The C-terminal domain of the Klebsiella cell envelope integrity protein TolA asks a binder to handle two kinds of chemistry at one site. Part of the surface is nonpolar, made of prolines, isoleucines and a phenylalanine. Beside it runs a strand with exposed backbone groups, an aspartate and a neighboring arginine, all of which need polar partners if they give up water.

The target sequence is: PLLPKPQMQMFEPEAYAGKMCTVRISIQRDGTLNSAIAEGGDPKLCKAAISAVTHAKIPPAPDENTWQIFKNAPLDFRP

The starting design is a helical minibinder of 69 residues: MSDKIAYALLLIASGAGGGSNSELLKKFLSSVGDPEEKKKLAEEFKKELKKKNPKHAKEYEEAIKEALS

Here is the predicted structure of the unmutated complex.
Amino acid sequence: PLLPKPQMQMFEPEAYAGKMCTVRISIQRDGTLNSAIAEGGDPKLCKAAISAVTHAKIPPAPDENTWQIFKNAPLDFRP
Amino acid sequence: MSDKIAYALLLIASGAGGGSNSELLKKFLSSVGDPEEKKKLAEEFKKELKKKNPKHAKEYEEAIKEALS
Repeated sequence: PLLPKPQMQMFEPEAYAGKMCTVRISIQRDGTLNSAIAEGGDPKLCKAAISAVTHAKIPPAPDENTWQIFKNAPLDFRP
Repeated sequence: MSDKIAYALLLIASGAGGGSNSELLKKFLSSVGDPEEKKKLAEEFKKELKKKNPKHAKEYEEAIKEALS
């Protein structure tokens, strides 16, 4: 059965215990995701992580300074 | 919870913790120029990260401590 994904949630995260993936995200000021690209890690976890990012509803950044920090950022997924 | 915290928490906590996420947290806190705002944000981060990501909370707390020092 599929798990609900209300945020950046992964399907069956315990299945990936001990694994890691780094996903680089690029987002626009309004929250639009430009890309989510795996930079390394477990291939299956990376696929799950990219899916979680892609389905996330990212709100607009609250100010320019905050967006500059996160606009092109690496995210580690270590369930 | 402020808009800054909600936004940063979504991005940082959703990745289940790690070196990159801790570095992003430090970068975000260090970018806050007002020391009172930085301190307030750090305490809110600490509280919310313990709630949302208890498995990695200690790592995040250490990153917050470094950003405030």

All structures and binding effects here are computed predictions that experiments would have to confirm. The binder's first helix lies against the target's P59 to P62 loop and F70. A binder loop then passes target R78, and the second helix runs from target D76 back toward F70. Each variant is made from the reference, the best design so far, and compared with it. Swaps are always in the binder.

A8W enlarges a first-helix alanine that touches target F70. The variant ranks lower than the starting design. Tryptophan still meets that ring, but binder F28 loses contact with it, which suggests that the bulky indole crowds a neighbor.

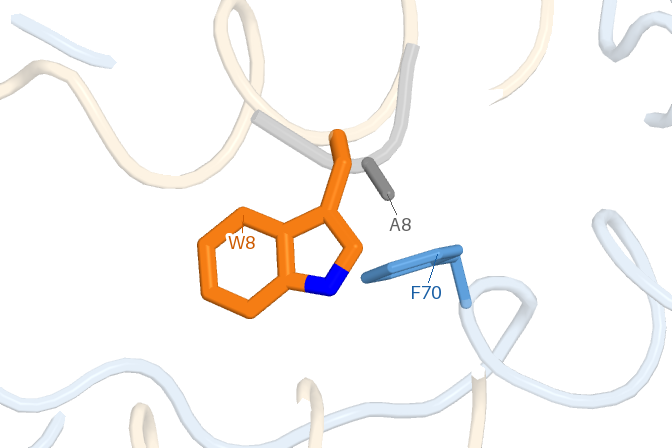
A8W beside target F70, with the old side chain in gray, the new one in orange and target residues in blue. Throughout, dashed lines are the polar contacts of just the one model drawn; the description keeps to bonds found in a majority of the models.

G17H adds a side chain to a loop glycine whose backbone hydrogen-bonds to target R78. The swap is predicted to be helpful and enters the reference. Histidine keeps the same bond, and binder L10 gains contact with target M8. With no new contact from the histidine itself, the cause is unclear, though it may restrain a flexible loop.

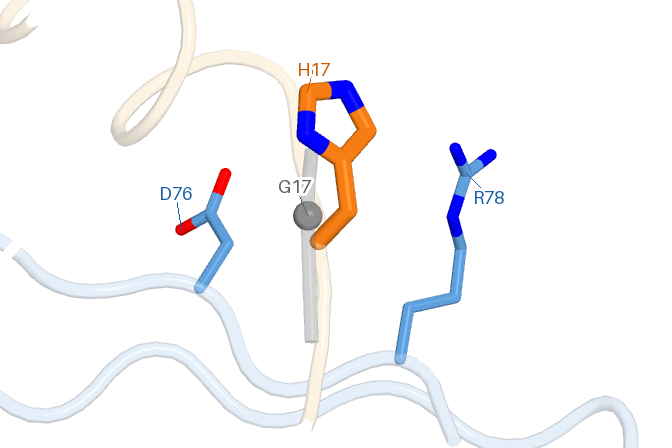
G17H with target D76 and R78.

Y7F removes the hydroxyl from a first-helix tyrosine that rests against target P59 through P62, T66 and F70. This ranks lower than the G17H reference. The ring keeps all its partners, so local packing does not explain the result. Farther off, binder S14 leaves target F77 and binder G19 loses its backbone hydrogen bond to target D76, hinting at a shifted fit.

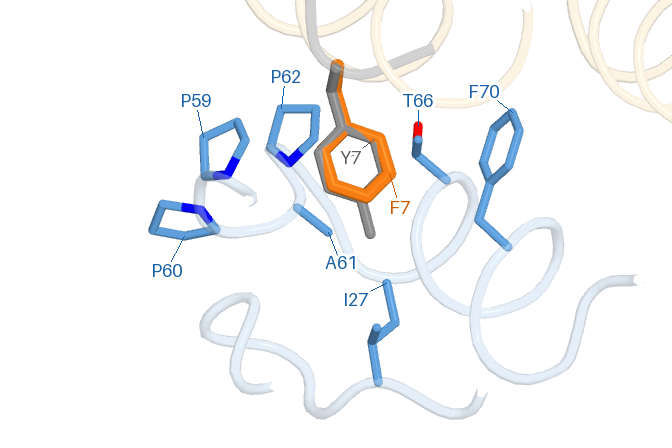
Y7F among target P59 to P62, T66 and F70.

S14I puts a branched hydrocarbon in place of a loop serine that contacts target M8 and F77. The prediction is that it is harmful. Isoleucine meets target V53 instead, and binder L10 also loses target M8. The larger group probably cannot sit where serine does.

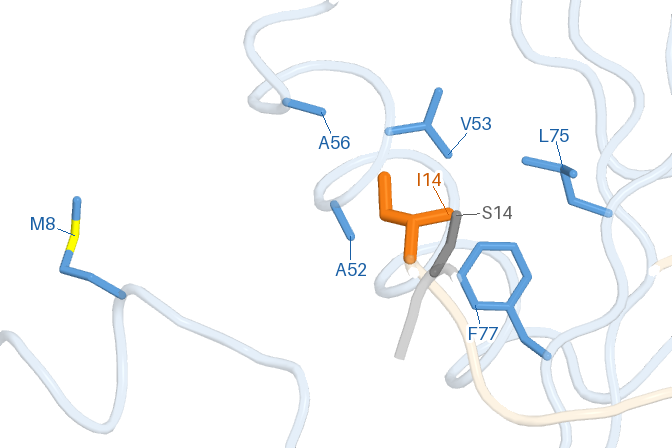
S14I with target M8, V53 and F77.

In the first helix, L10T shortens a leucine that reaches target Q7, M8 and I58. The design ranks lower. Threonine touches target I58 and P59 but neither Q7 nor M8, so leucine's length seems useful for bridging two separate stretches of the target chain.

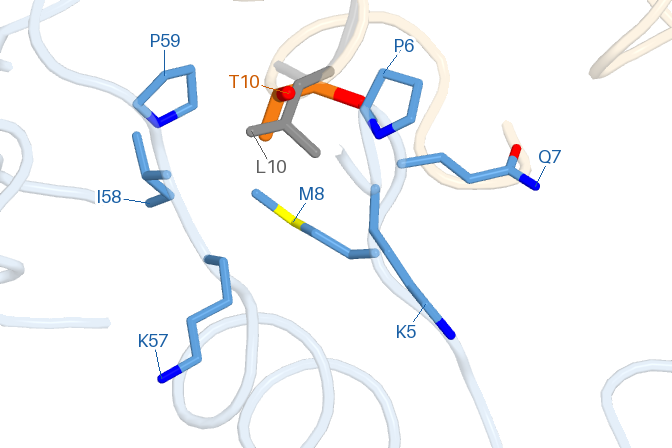
L10T near target Q7, M8, I58 and P59.

N21S trims a second-helix asparagine that lies against target D76 and hydrogen-bonds to its backbone. This swap is predicted to be harmful. Serine preserves the bond without the packing, while binder S14 and A16 lose contact with target F77. A hydrogen bond alone appears insufficient to seat this region.

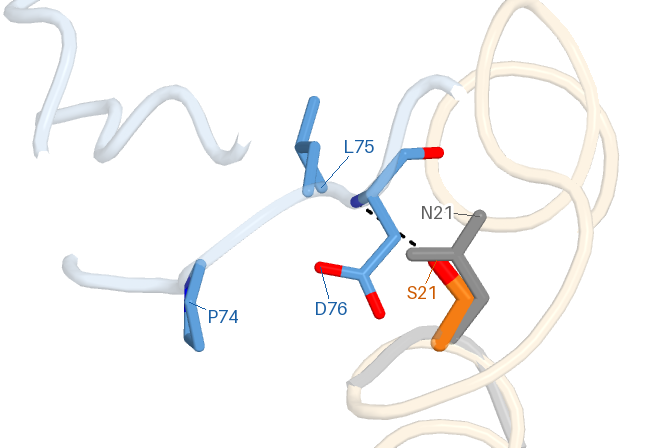
N21S alongside target P74, L75 and D76.

S14M replaces the serine next to target M8 and F77 with a long, flexible side chain. It ranks below the reference. Methionine turns to target V53 and A56, and both the binder L10 contact with target M8 and the binder K4 salt bridge to target D63 disappear. Since isoleucine relocates similarly, size or lost polarity is a likelier problem than branching.

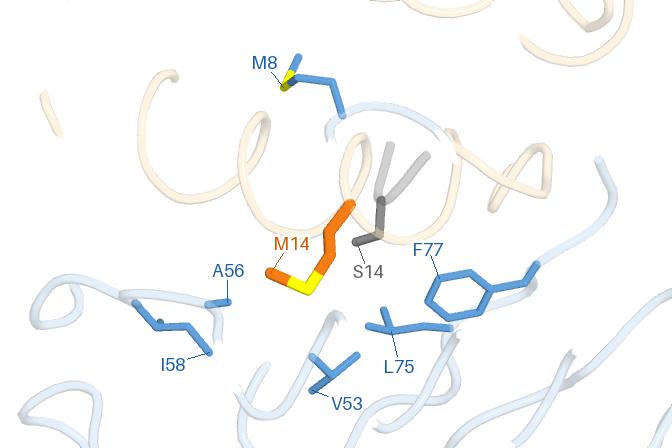
S14M with target M8, V53, A56 and F77.

G15A+N53L changes two loop residues, a glycine that grazes target M8 and an asparagine with no lasting target contact. Together they are predicted to be harmful. Alanine meets target F77 and leucine stays off the interface, while binder A16 loses target F77 and R78. The added methyl may displace the loop, but the two swaps cannot be judged separately.

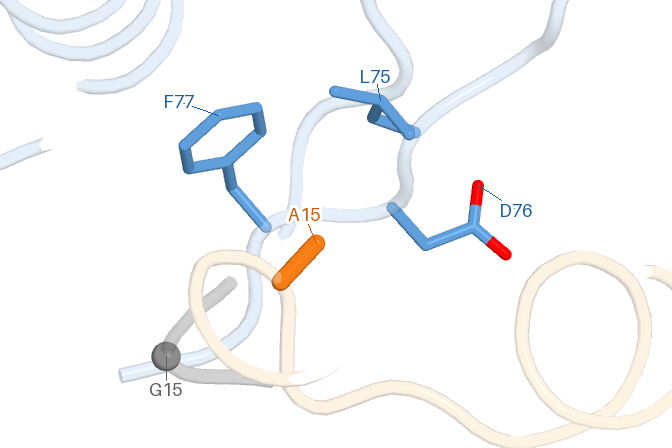
G15A near target L75, D76 and F77, with the old binder laid onto the new pose.

Y7F+G15A alters both the tyrosine on the target's proline-rich loop and the glycine near target M8. The pair ranks lower. Phenylalanine adds target I27 and alanine touches target M8 and F77, yet binder A16 again loses target F77 and R78, and binder G19 loses its bond to target D76. The extra nonpolar contact apparently does not repay a disturbed loop.

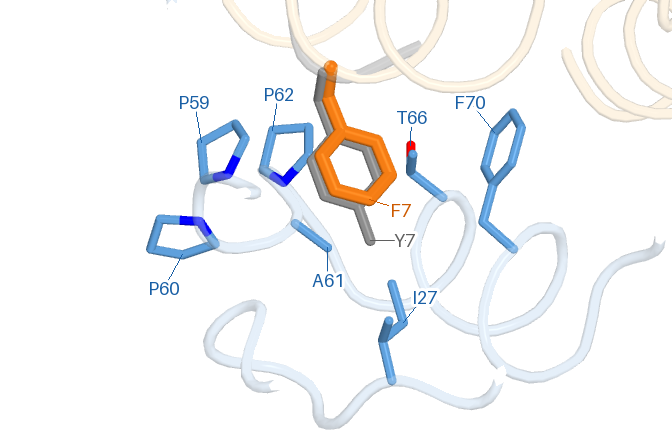
Y7F, from the paired variant, with target I27, P59 to P62 and F70.

N21L exchanges the asparagine bonded to the backbone of target D76 for a nonpolar residue of similar size. It ranks far lower. Leucine makes no persistent contact with the target, and binder A16 comes away from target F77 and R78. The likely cost is a target backbone group deprived of its polar partner, which fits the milder loss with serine.

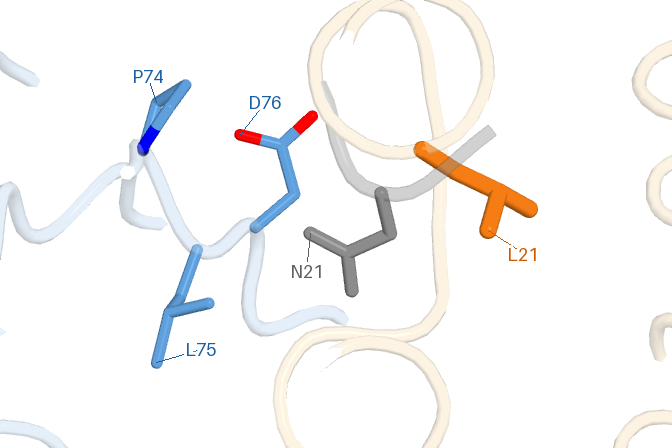
N21L beside target P74, L75 and D76.

I12L moves the branch point of a first-helix side chain that touches target F70. The swap is predicted to be harmful. Leucine still reaches the ring, but binder A8 no longer does, and the binder loop sheds contacts with target F77 and R78. Shape seems to matter here as well as hydrophobicity.

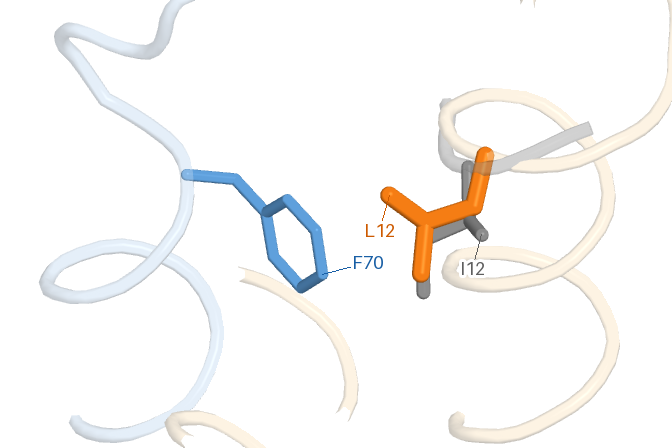
I12L against target F70.

A16G+S20H removes a loop methyl that touches target F77, R78 and P79, and enlarges a second-helix serine that contacts target P74 and hydrogen-bonds to target D76. This variant ranks far higher and becomes the reference, with G17H retained. Histidine keeps the serine's interactions, while glycine only brushes target R78. That arginine now shares a backbone-to-backbone hydrogen bond with binder G15 and lies against binder H17. Glycine may let the loop settle, and imidazole may suit the aspartate's surroundings, but neither swap is tested alone.

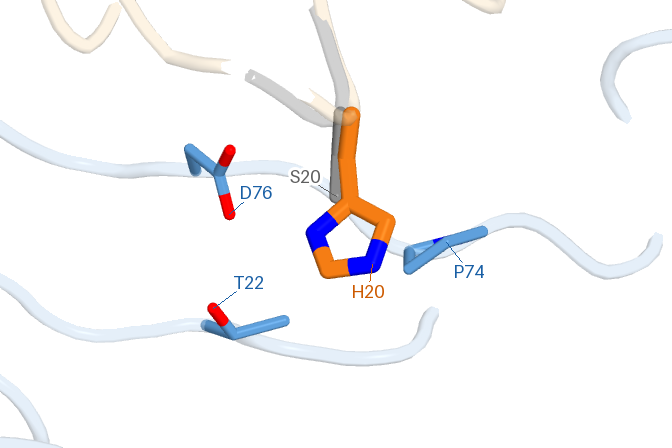
S20H with target T22, P74 and D76.

L10K+L11I changes adjacent first-helix leucines, the first now touching target P6, Q7, M8 and I58, the second target I58 and F70. The combination is predicted to be very harmful. Lysine moves to target K57 and P59, isoleucine adds target L75, and binder G15 and H17 lose their hold on target R78. A positive charge near a target lysine and a beta-branched residue in a helix are both plausible causes.

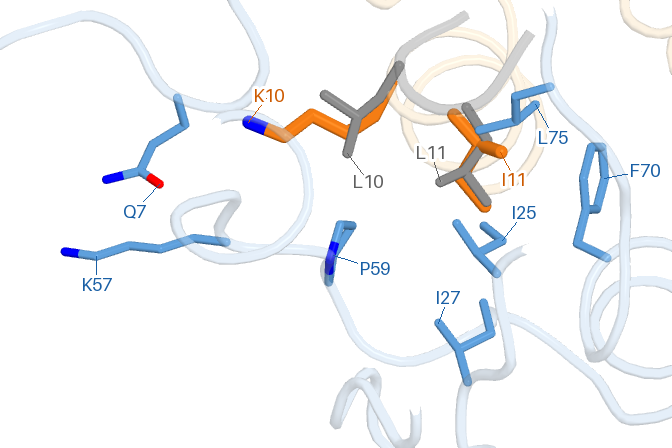
L10K+L11I among target Q7, K57, P59, F70 and L75.

Y7F is now made in the reference carrying A16G+S20H, where tyrosine still covers target P59 through P62, T66 and F70. Here it is predicted to be harmless, ranking about level, and the reference keeps tyrosine. Phenylalanine retains those partners and adds target I27, with nothing lost elsewhere. The hydroxyl's value seems to depend on the rest of the binder.

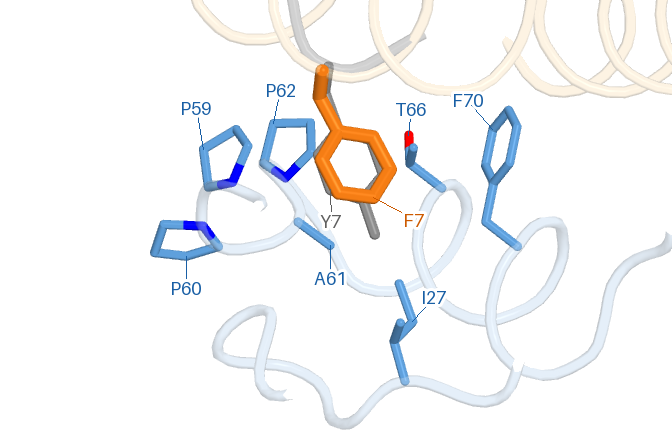
Y7F with target I27, P59 to P62, T66 and F70.

L11I+G15A alters the leucine between target I58 and F70, along with the glycine whose backbone pairs with target R78. The result ranks far below the reference. Isoleucine trades target I58 for L75, and alanine touches target F77 but forfeits the backbone bond. Each swap has appeared in other losing pairs and never alone, so both are suspect, with the lost bond one likely contributor.

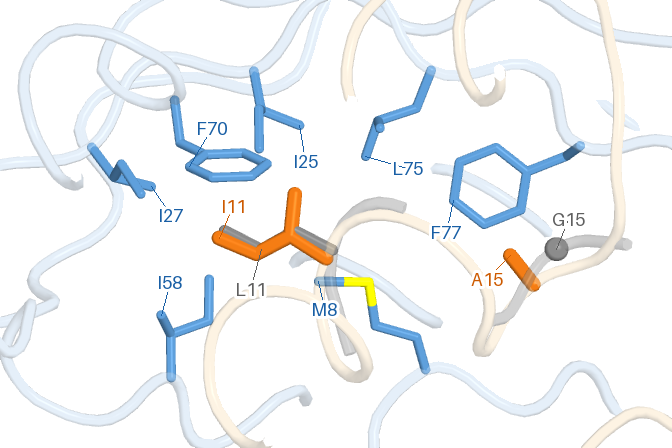
L11I+G15A near target I58, F70, L75 and F77.

F28H puts a smaller, polar ring in place of a second-helix phenylalanine lying against target T66 and F70. It is predicted to be strongly harmful. Histidine has the same neighbors, although binder H17 slips off target R78. The contacts say little about so large a drop, but imidazole is probably a poor match for this mostly nonpolar patch.

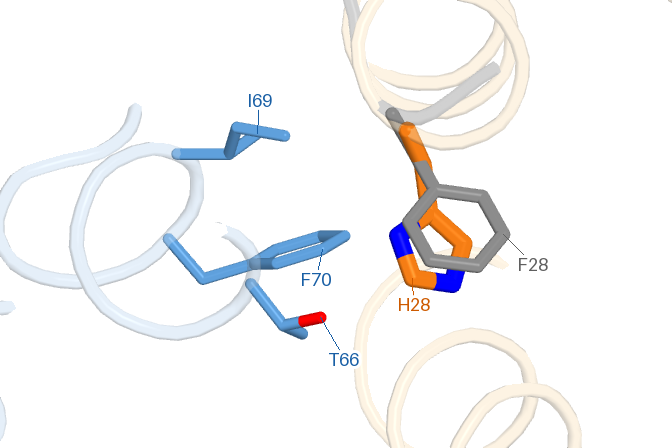
F28H with target T66, I69 and F70.

N21Y replaces the asparagine that hydrogen-bonds to the backbone of target D76 with a large aromatic residue. The variant ranks far lower. Tyrosine only skims the aspartate and the bond is gone, presumably because its hydroxyl sits too far out to stand in for the amide.

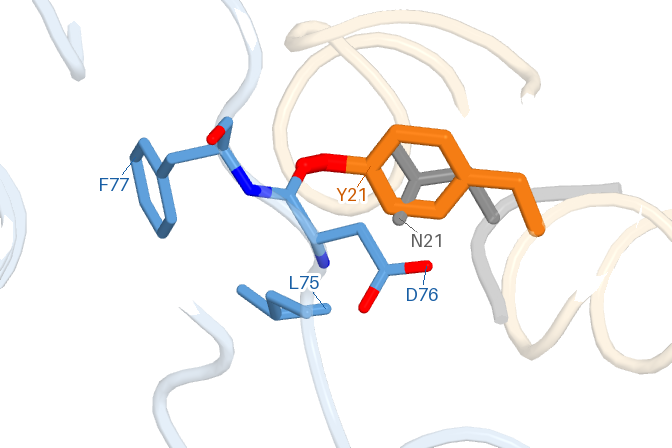
N21Y beside target L75, D76 and F77.

The best design overall carries A16G+G17H+S20H, ranks far higher than the start and has a confidently predicted interface. Its sequence is: MSDKIAYALLLIASGGHGGHNSELLKKFLSSVGDPEEKKKLAEEFKKELKKKNPKHAKEYEEAIKEALS

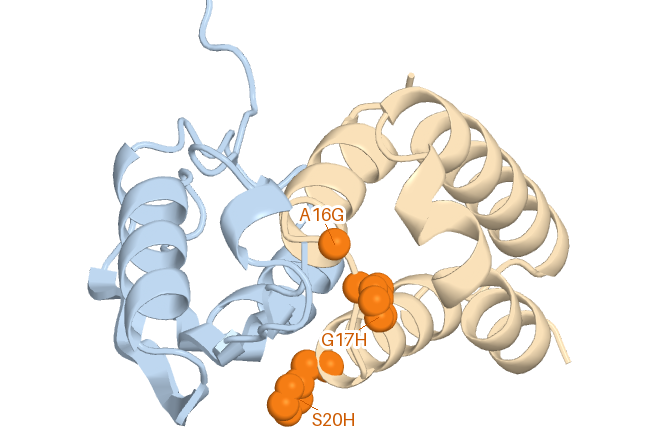
The whole final complex, with the target in pale blue, the binder in pale orange and side chains that differ from the start as orange spheres.

On the nonpolar side of this site, the predictions favor closely fitted hydrophobic residues. Binder position 7 presents an aromatic ring to the target's proline-rich loop, with tyrosine the safer choice. Binder L10 bridges target M8 and I58, while binder L11, I12, L24 and F28 surround target F70, although position 24 is untested. Tryptophan at binder position 8, threonine at 10, leucine at 12 and especially histidine at 28 are disfavored, as are the pairs containing L11I.

Along target D76 to R78, the predictions favor well-placed hydrogen bonds and a binder loop that can lie close. That means serine at binder position 14, probably glycine at 15, histidine at 17, and glycine at 16 together with histidine at 20. Binder position 21 does best as asparagine, which both rests on target D76 and bonds to its backbone. Large hydrophobic side chains at binder positions 14 and 21 are best avoided, as is any added nonpolar contact that costs a backbone hydrogen bond.